Student: The target is a tautomerase family protein from Actinomycetes, and the binder is a nanobody. What are the sequences?

Tutor: Both are numbered sequentially along the chain shown.
Target: MPIYTCTTTAQGTLRAGAKGDLAAEITRLHAEIKHVPPAYVNVVFSELPQDSVYVGGAPGSPLLIGGWAHRGHPQ
Starting nanobody: QVQLQESGGGLVQAGGSLRLSCAASGSISDALYATWYRQAPGKQREWVATMFFRRFKIYASSVEGRFTLSRDNAKNTVYLQMNSLKPEDTAVYYCNLYANSVHYWGQGTQVTVSS
Every structure and binding effect discussed here is computed, not measured; plausible as they are, they remain predictions.

Student: Trial 1 puts I58L in CDR2 with Y98H and H103R in CDR3. The template is whichever design is best so far, here the starting one. Does the I58L, Y98H, H103R variant outperform the template at binding?

Tutor: No, it is predicted to underperform, so the template stays. In the template, the binder's Tyr98 side chain hydrogen-bonds to the backbone of the target's Gly67. Ile58 makes light contact with the target's Leu14 and Leu63, and His103 with its Leu64 and Ile65. The variant's pose is too uncertain to place the new side chains. Losing the Tyr98 bond may matter, but three mutations arrive together and none can be singled out.

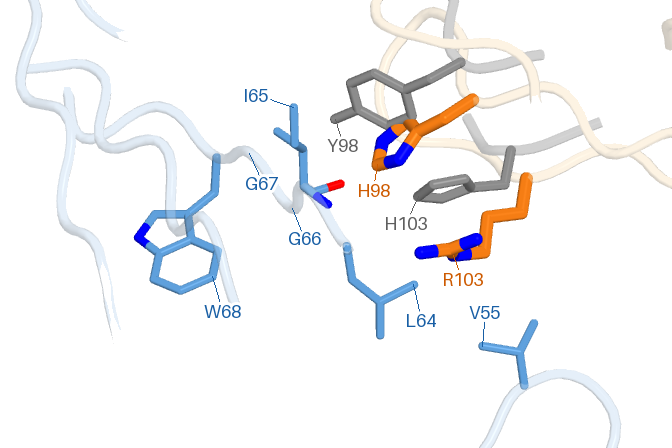
Close-up of Y98H and H103R, with the old side chains in gray, the new ones in orange and target residues Val55, Leu64, Ile65, Gly66, Gly67 and Trp68 in blue. Throughout, dashed lines are the polar contacts of just the one model drawn; the discussion ignores those that don't recur across predictions.

Student: Trial 2 is a single mutation in CDR2, F53G. True or false: compared with the template, F53G changes binding to the target very little.

Tutor: False; binding is predicted to improve, and by a large margin. F53G is carried forward into the template. Phe53 packs against the target's Ile26 and Leu29, whereas Gly53 only grazes Glu25 and Leu29. The whole pose shifts. The Tyr37 side chain now hydrogen-bonds to the backbone of the target's Ser61, and Arg45 does the same to Ala58 and Pro59, while Phe52 gives up its packing on Leu63. A likely reading is that removing a bulky side chain lets the nanobody settle differently, which outweighs the lost packing.

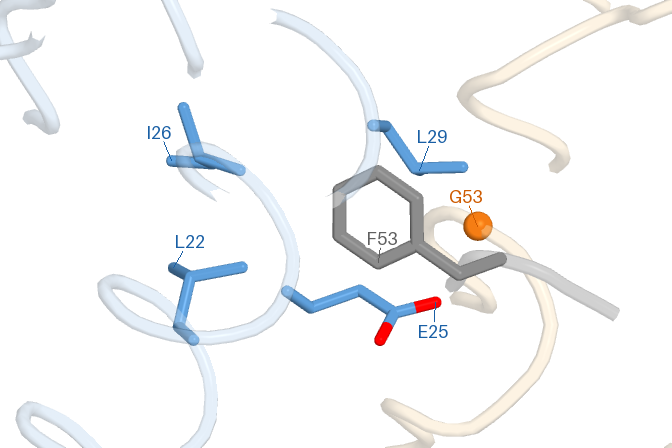
Close-up of F53G with target residues Leu22, Glu25, Ile26 and Leu29.

Student: Trial 3 combines S29A and L32D in CDR1 with G53F in CDR2. How does this variant stack up against the template on binding?

Tutor: Far behind it, according to the predictions, so the template stays. Ser29 has no steady contact with the target, Leu32 lightly touches the target's Leu29 and Ile33, and Gly53 grazes Glu25 and Leu29. The variant has no reliable pose. G53F restores the phenylalanine removed in trial 2, and L32D puts a negative charge near two nonpolar residues. Either could plausibly hurt, but this trial can't separate them.

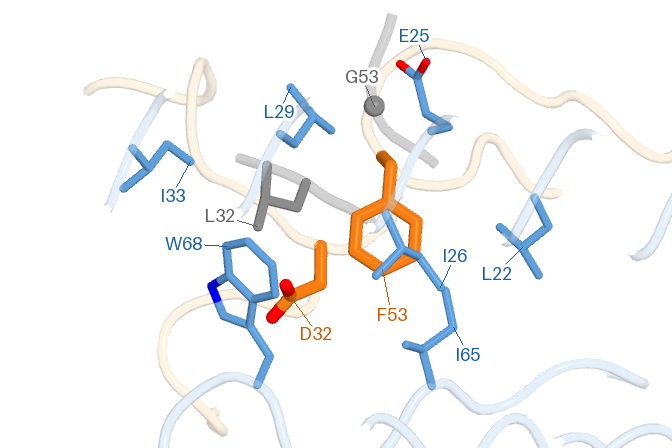
Close-up of L32D and G53F, laid onto the earlier design's pose, with target residues Leu22, Glu25, Ile26, Leu29, Ile33, Ile65 and Trp68.

Student: Trial 4 pairs L32Y with G53F. Is binding gained or reduced?

Tutor: Reduced, and heavily, in the predictions; the template is unchanged. Tyr32 finds no steady contact. Phe53 does pack, on the target's Leu29 and Ile33, and the pose shifts. Tyr37 now packs on Pro62 and Trp47 on Leu63, but Tyr37 loses its bond to the Ser61 backbone, and Arg45 loses its bonds to the backbones of Val55 and Ala58. The contacts are a mixed ledger and don't clearly explain so large a drop. They do show that extra packing by residue 53 is no guarantee of better binding.

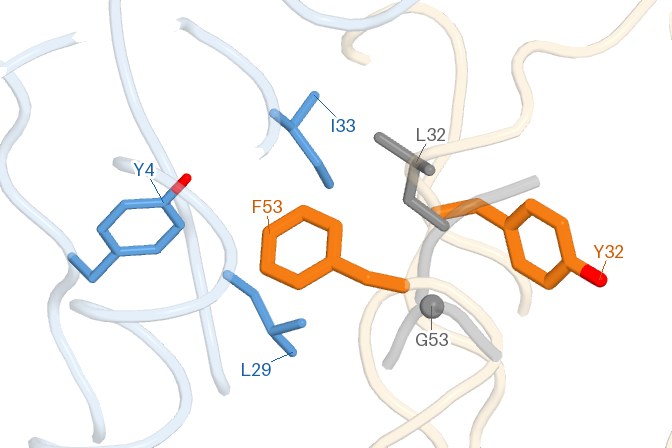
Close-up of L32Y and G53F, with the old binder laid onto the new pose, and target residues Tyr4, Leu29 and Ile33.

Student: Trial 5 changes one CDR2 residue, F56S. What is the expected affinity change?

Tutor: A large decrease, so Phe56 stays in the template. It packs on the target's Ala18, Asp21, Leu22 and Leu63, a mostly nonpolar patch. The variant has no dependable pose, but the inference is simple: serine is too small and too polar to replace a phenylalanine there. With only one mutation, the predicted loss belongs to F56S alone.

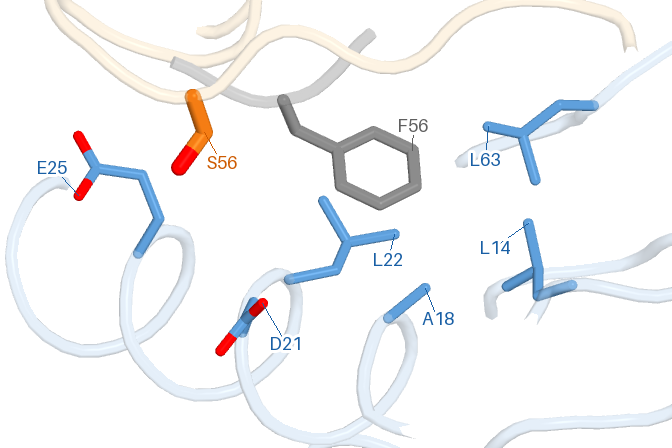
Close-up of F56S with target residues Leu14, Ala18, Asp21, Leu22, Glu25 and Leu63.

Student: Trial 6 moves to CDR3 with S101I. Does the S101I variant outperform the template at binding?

Tutor: No, it is predicted to underperform, and the template stays. Ser101 lightly touches the target's His70, while Ile101 packs on Ala69. On paper that is more contact, so the contacts don't explain the result.

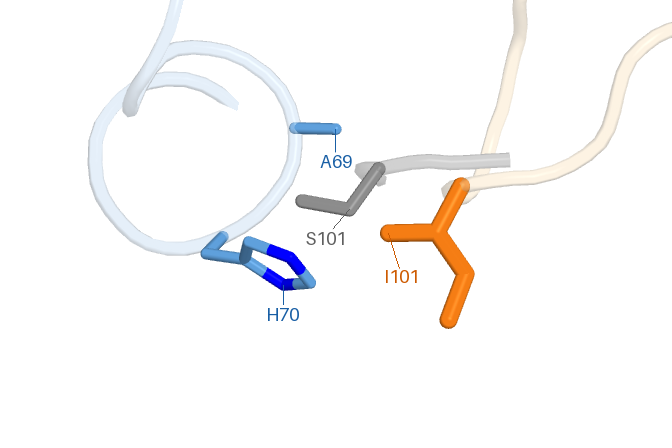
Close-up of S101I with target residues Ala69 and His70.

Student: Trial 7 brings together L32D, G53F and S101D. True or false: compared with the template, this changes binding very little.

Tutor: False; binding is predicted to deteriorate badly, and the template stays. The residues replaced make only light contacts: Leu32 with the target's Leu29 and Ile33, Gly53 with Glu25 and Leu29, Ser101 with His70. No trustworthy pose exists for the variant. As in trial 3, bulk at position 53 and a negative charge beside nonpolar residues are both suspects, and S101D adds a third.

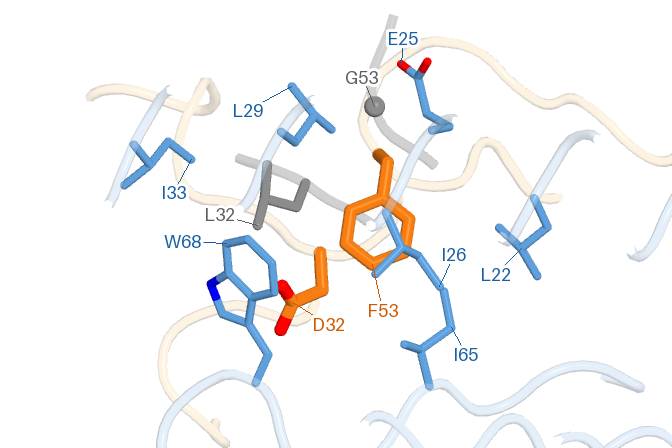
Close-up of L32D and G53F, laid onto the earlier design's pose, with target residues Leu22, Glu25, Ile26, Leu29, Ile33, Ile65 and Trp68.

Student: Trial 8 returns to position 101 alone, with S101P. How does it stack up against the template?

Tutor: Behind it, the predictions say, so Ser101 stays. Pro101 has no steady contact, so the light touch on the target's His70 disappears. That is a small loss to blame. Isoleucine gained contact here and proline lost it, yet both are predicted to be worse, so contact alone doesn't account for this position.

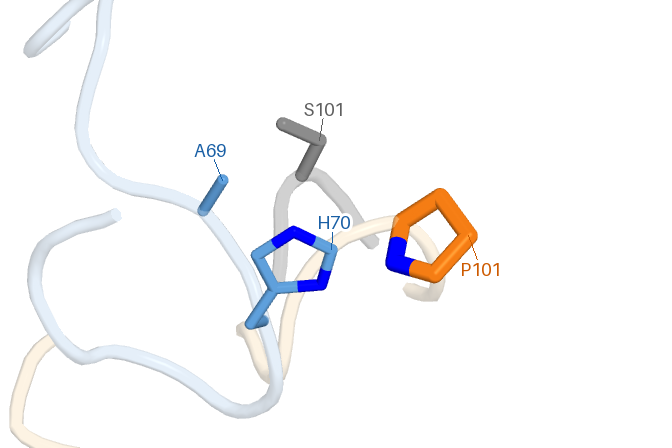
Close-up of S101P with target residues Ala69 and His70.

Student: Trial 9 has L32M in CDR1, plus R55M and F56W in CDR2. Is binding gained or reduced?

Tutor: Reduced by a wide margin, as predicted; the template stays. Leu32 only brushes the target's Leu29 and Ile33. Arg55 hydrogen-bonds through its backbone to the target's Glu25, though its positive charge sits close to that of Arg28. Phe56 fills the patch of Ala18, Asp21, Leu22 and Leu63. With no reliable pose, the new contacts are unknown. Tryptophan may be too large for the space phenylalanine occupies, but the three mutations can't be untangled.

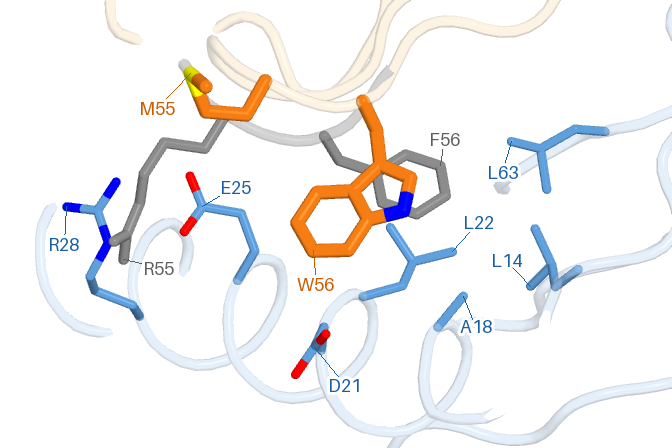
Close-up of R55M and F56W with target residues Leu14, Ala18, Asp21, Leu22, Glu25, Arg28 and Leu63.

Student: Trial 10 stays within CDR2: F52Y, R54L and I58F. What is the expected affinity change?

Tutor: A large decrease, leaving the template as it is. Tyr52 still packs on the target's Leu22, Ile26, Leu29 and Ile65, but not on Glu25 as Phe52 does. Leu54 loses both Arg54's backbone hydrogen bond to Glu25 and its salt bridge with Glu32. Phe58 packs on Leu14 and Leu63, just as Ile58 does. Elsewhere, Tyr33 gains packing on Leu64, Arg45 loses its bond to the Ala58 backbone, and Arg55 loses its backbone bond to Glu25. Tyrosine's added polarity among nonpolar neighbors may contribute, but the trial doesn't isolate it.

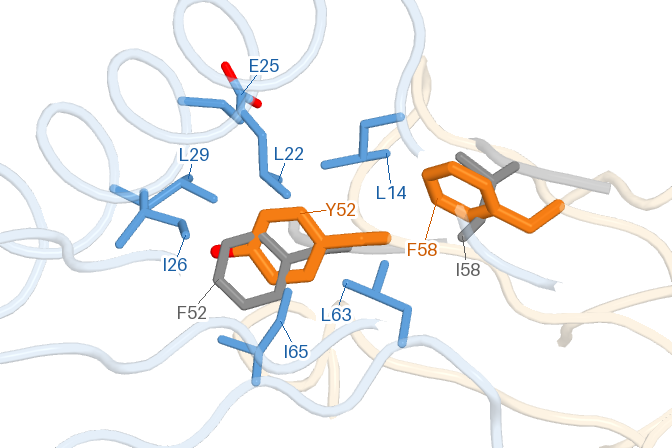
Close-up of F52Y and I58F with target residues Leu14, Leu22, Glu25, Ile26, Leu29, Leu63 and Ile65.

Student: Trial 11 spreads its mutations over all three CDRs: L32H, F52L and Y98M. Does this variant outperform the template?

Tutor: No, it is predicted to underperform, and the template stays. Leu52 packs on the target's Glu25, Leu29 and Trp68, giving up Phe52's contacts with Leu22, Ile26 and Ile65. His32 and Met98 lose the light touches that Leu32 made on Leu29 and Ile33, and Tyr98 on Ile65. Arg55's backbone bond to Glu25 goes too. Leucine's smaller size may leave the nonpolar patch less well covered, though the other two mutations could share the blame.

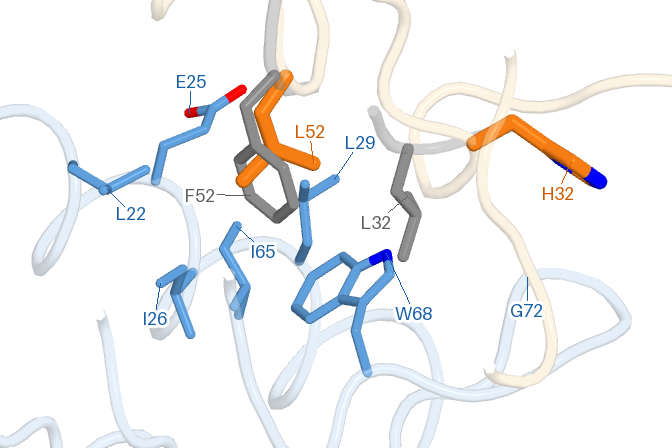
Close-up of L32H and F52L with target residues Leu22, Glu25, Ile26, Leu29, Ile65, Trp68 and Gly72.

Student: Trial 12 is L32K, R55K and S101D. True or false: binding changes very little from the template.

Tutor: False; a severe deterioration is predicted, and the template stays. Leu32 lightly touches the target's Leu29 and Ile33, Arg55 holds Glu25 through its backbone, and Ser101 touches His70. The variant can't be placed with confidence. R55K keeps the positive charge, whereas L32K brings a charge toward nonpolar residues, which is a plausible but unproven cause.

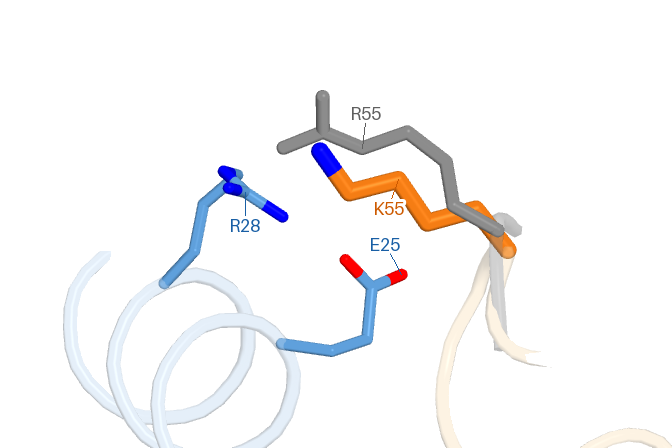
Close-up of R55K, laid onto the earlier design's pose, with target residues Glu25 and Arg28.

Student: Trial 13 tries D30H, R54S and Y98W, one in each CDR. How does it stack up against the template?

Tutor: Roughly level, by prediction, so the template is kept. Residue 30 has no steady contact either way. Ser54 keeps the backbone bond to the target's Glu25 and swaps Arg54's salt bridge with Glu32 for a hydrogen bond to Arg28. Trp98 lightly touches Ile65, as Tyr98 does, and also Trp68. One polar contact replacing another may explain the near tie, though offsetting effects are possible.

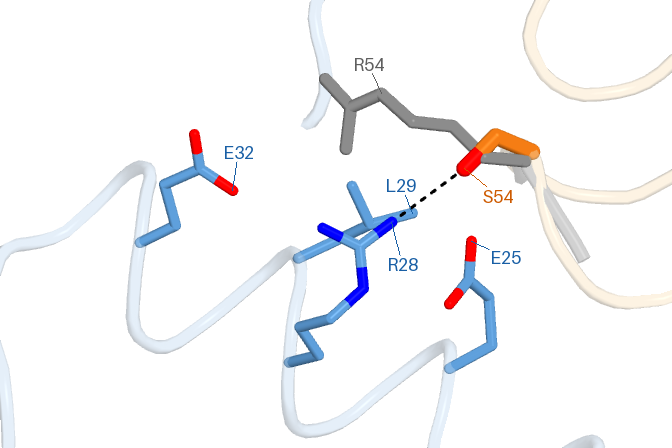
Close-up of R54S with target residues Glu25, Arg28, Leu29 and Glu32.

Student: Trial 14 makes two CDR2 mutations, T50V and R54T. Is binding gained or reduced?

Tutor: Gained, the predictions say, and both mutations join the template. Val50 packs on the target's Leu63, where Thr50 only brushed Ser61. Thr54 has no steady contact, so Arg54's bonds to Glu25 and Glu32 are gone. The pose shifts: Tyr37 packs on Pro62, and Gln44 packs on and hydrogen-bonds to the target's Gln50. Tyr37 loses its bond to the Ser61 backbone, and Arg45 its bonds to Val55 and Ala58. Trial 4 showed those same three losses with a poor result, so they don't decide the outcome by themselves. Nonpolar valine meeting nonpolar Leu63 is a sensible partial explanation.

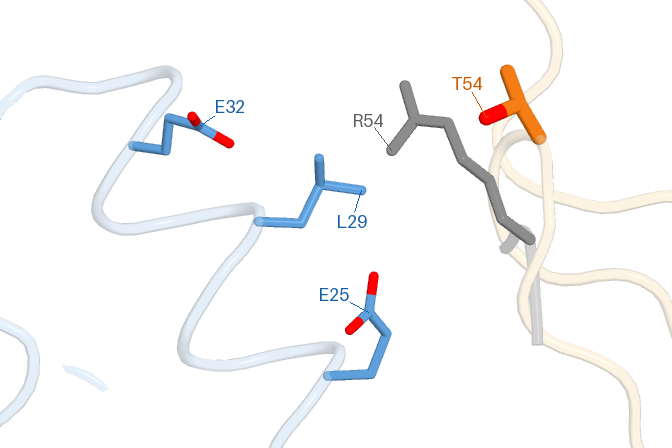
Close-up of R54T with target residues Glu25, Leu29 and Glu32.

Student: Trial 15 is a single CDR1 mutation, Y33R. What is the expected affinity change?

Tutor: A large decrease, so Tyr33 stays. Its side chain packs on the target's Ile65 and hydrogen-bonds to that residue's backbone. Arg33 bonds to the Leu63 backbone instead and no longer packs on Ile65. The pose shifts: Tyr37 trades Pro62 for Ser61, Gln44 loses Gln50, Arg55 packs on Arg28, and Ile58 on Leu14. Tyrosine probably suits this spot because it offers both an aromatic face and a polar group, while arginine brings a charge to a nonpolar neighbor.

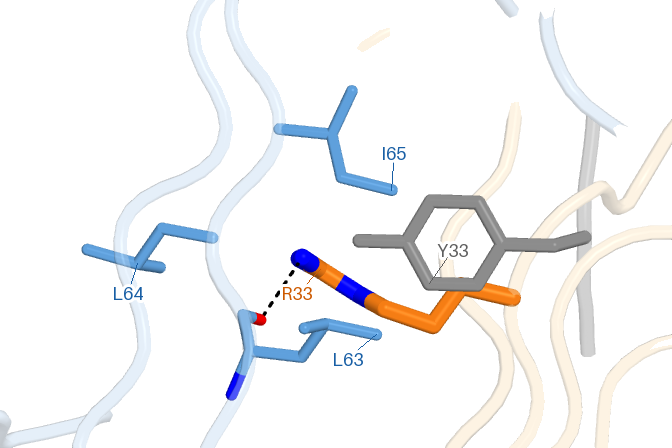
Close-up of Y33R with target residues Leu63, Leu64 and Ile65.

Student: Trial 16 combines F52M and I58G in CDR2 with V102R in CDR3. Does this variant outperform the template?

Tutor: Yes, it is predicted to outperform, and all three mutations are carried forward. Met52 packs on the same target residues as Phe52: Leu22, Glu25, Ile26, Leu29 and Ile65. Ile58 packed on Leu22, while Gly58 only grazes Leu14. Residue 102 has no steady contact before or after. Tyr37 gains a bond to the Leu63 backbone, and Thr54 gains a backbone bond to Glu25 and a hydrogen bond to Arg28. Gln44 no longer packs on Gln50, nor Trp105 on Val55. Methionine, nonpolar and flexible, seems a fair substitute for phenylalanine, but the gain can't be assigned to any one mutation.

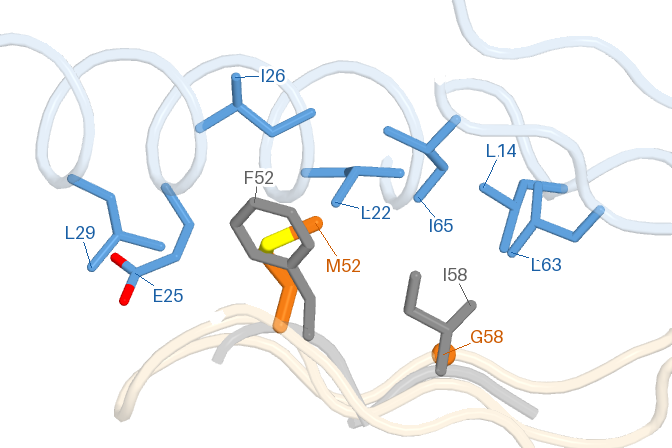
Close-up of F52M and I58G with target residues Leu14, Leu22, Glu25, Ile26, Leu29, Leu63 and Ile65.

Student: Which design finishes as the best?

Tutor: The trial 16 variant, carrying F53G, T50V, R54T, F52M, I58G and V102R. It is predicted to bind far better than the starting design.
Final nanobody: QVQLQESGGGLVQAGGSLRLSCAASGSISDALYATWYRQAPGKQREWVAVMMGTRFKGYASSVEGRFTLSRDNAKNTVYLQMNSLKPEDTAVYYCNLYANSRHYWGQGTQVTVSS

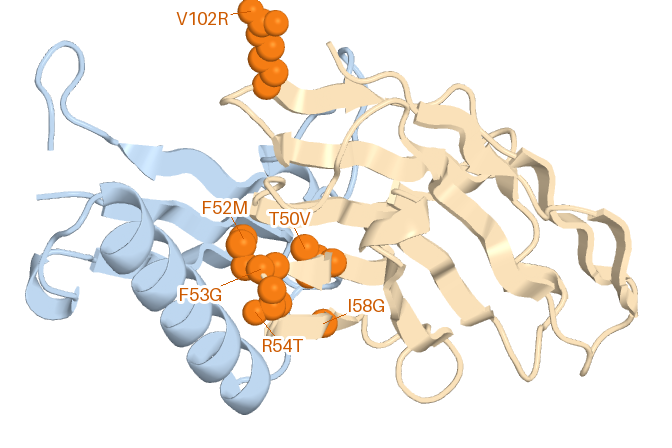
The whole final complex, with the target in pale blue, the binder in pale orange and the side chains that differ from the start as orange spheres.

Student: So what does this target want from a binder?

Tutor: The predictions favor nonpolar side chains over the target's nonpolar patches. Phe56 is the clearest case: serine alone is costly, and tryptophan fares badly in company. Position 52 wants a side chain that covers Leu22, Ile26, Leu29 and Ile65; phenylalanine and methionine both do, while tyrosine and leucine appear only in weaker combinations. Valine at 50 suits Leu63, though it arrived with R54T.

Tyr33 should stay, for its packing and its bond at Ile65. Position 53 favors glycine: removing phenylalanine helped on its own, and every variant restoring it did poorly, though always alongside other mutations. Position 54 tolerates small polar residues, so its salt bridge with Glu32 looks dispensable.

In the framework, Tyr37, Gln44, Arg45 and Trp47 contact the loop around Pro59 to Leu63, and Glu64 forms a salt bridge with the target's Arg15. None of these was mutated, so keeping them is the cautious choice.

As for what to avoid, isoleucine and proline at 101 are each predicted to hurt, for reasons the contacts don't reveal. Replacements at Leu32, charged ones included, appear only in losing combinations, so they are suspect rather than proven harmful. Above all, judge a mutation by the whole predicted interface, since added contact at one residue doesn't reliably mean better binding.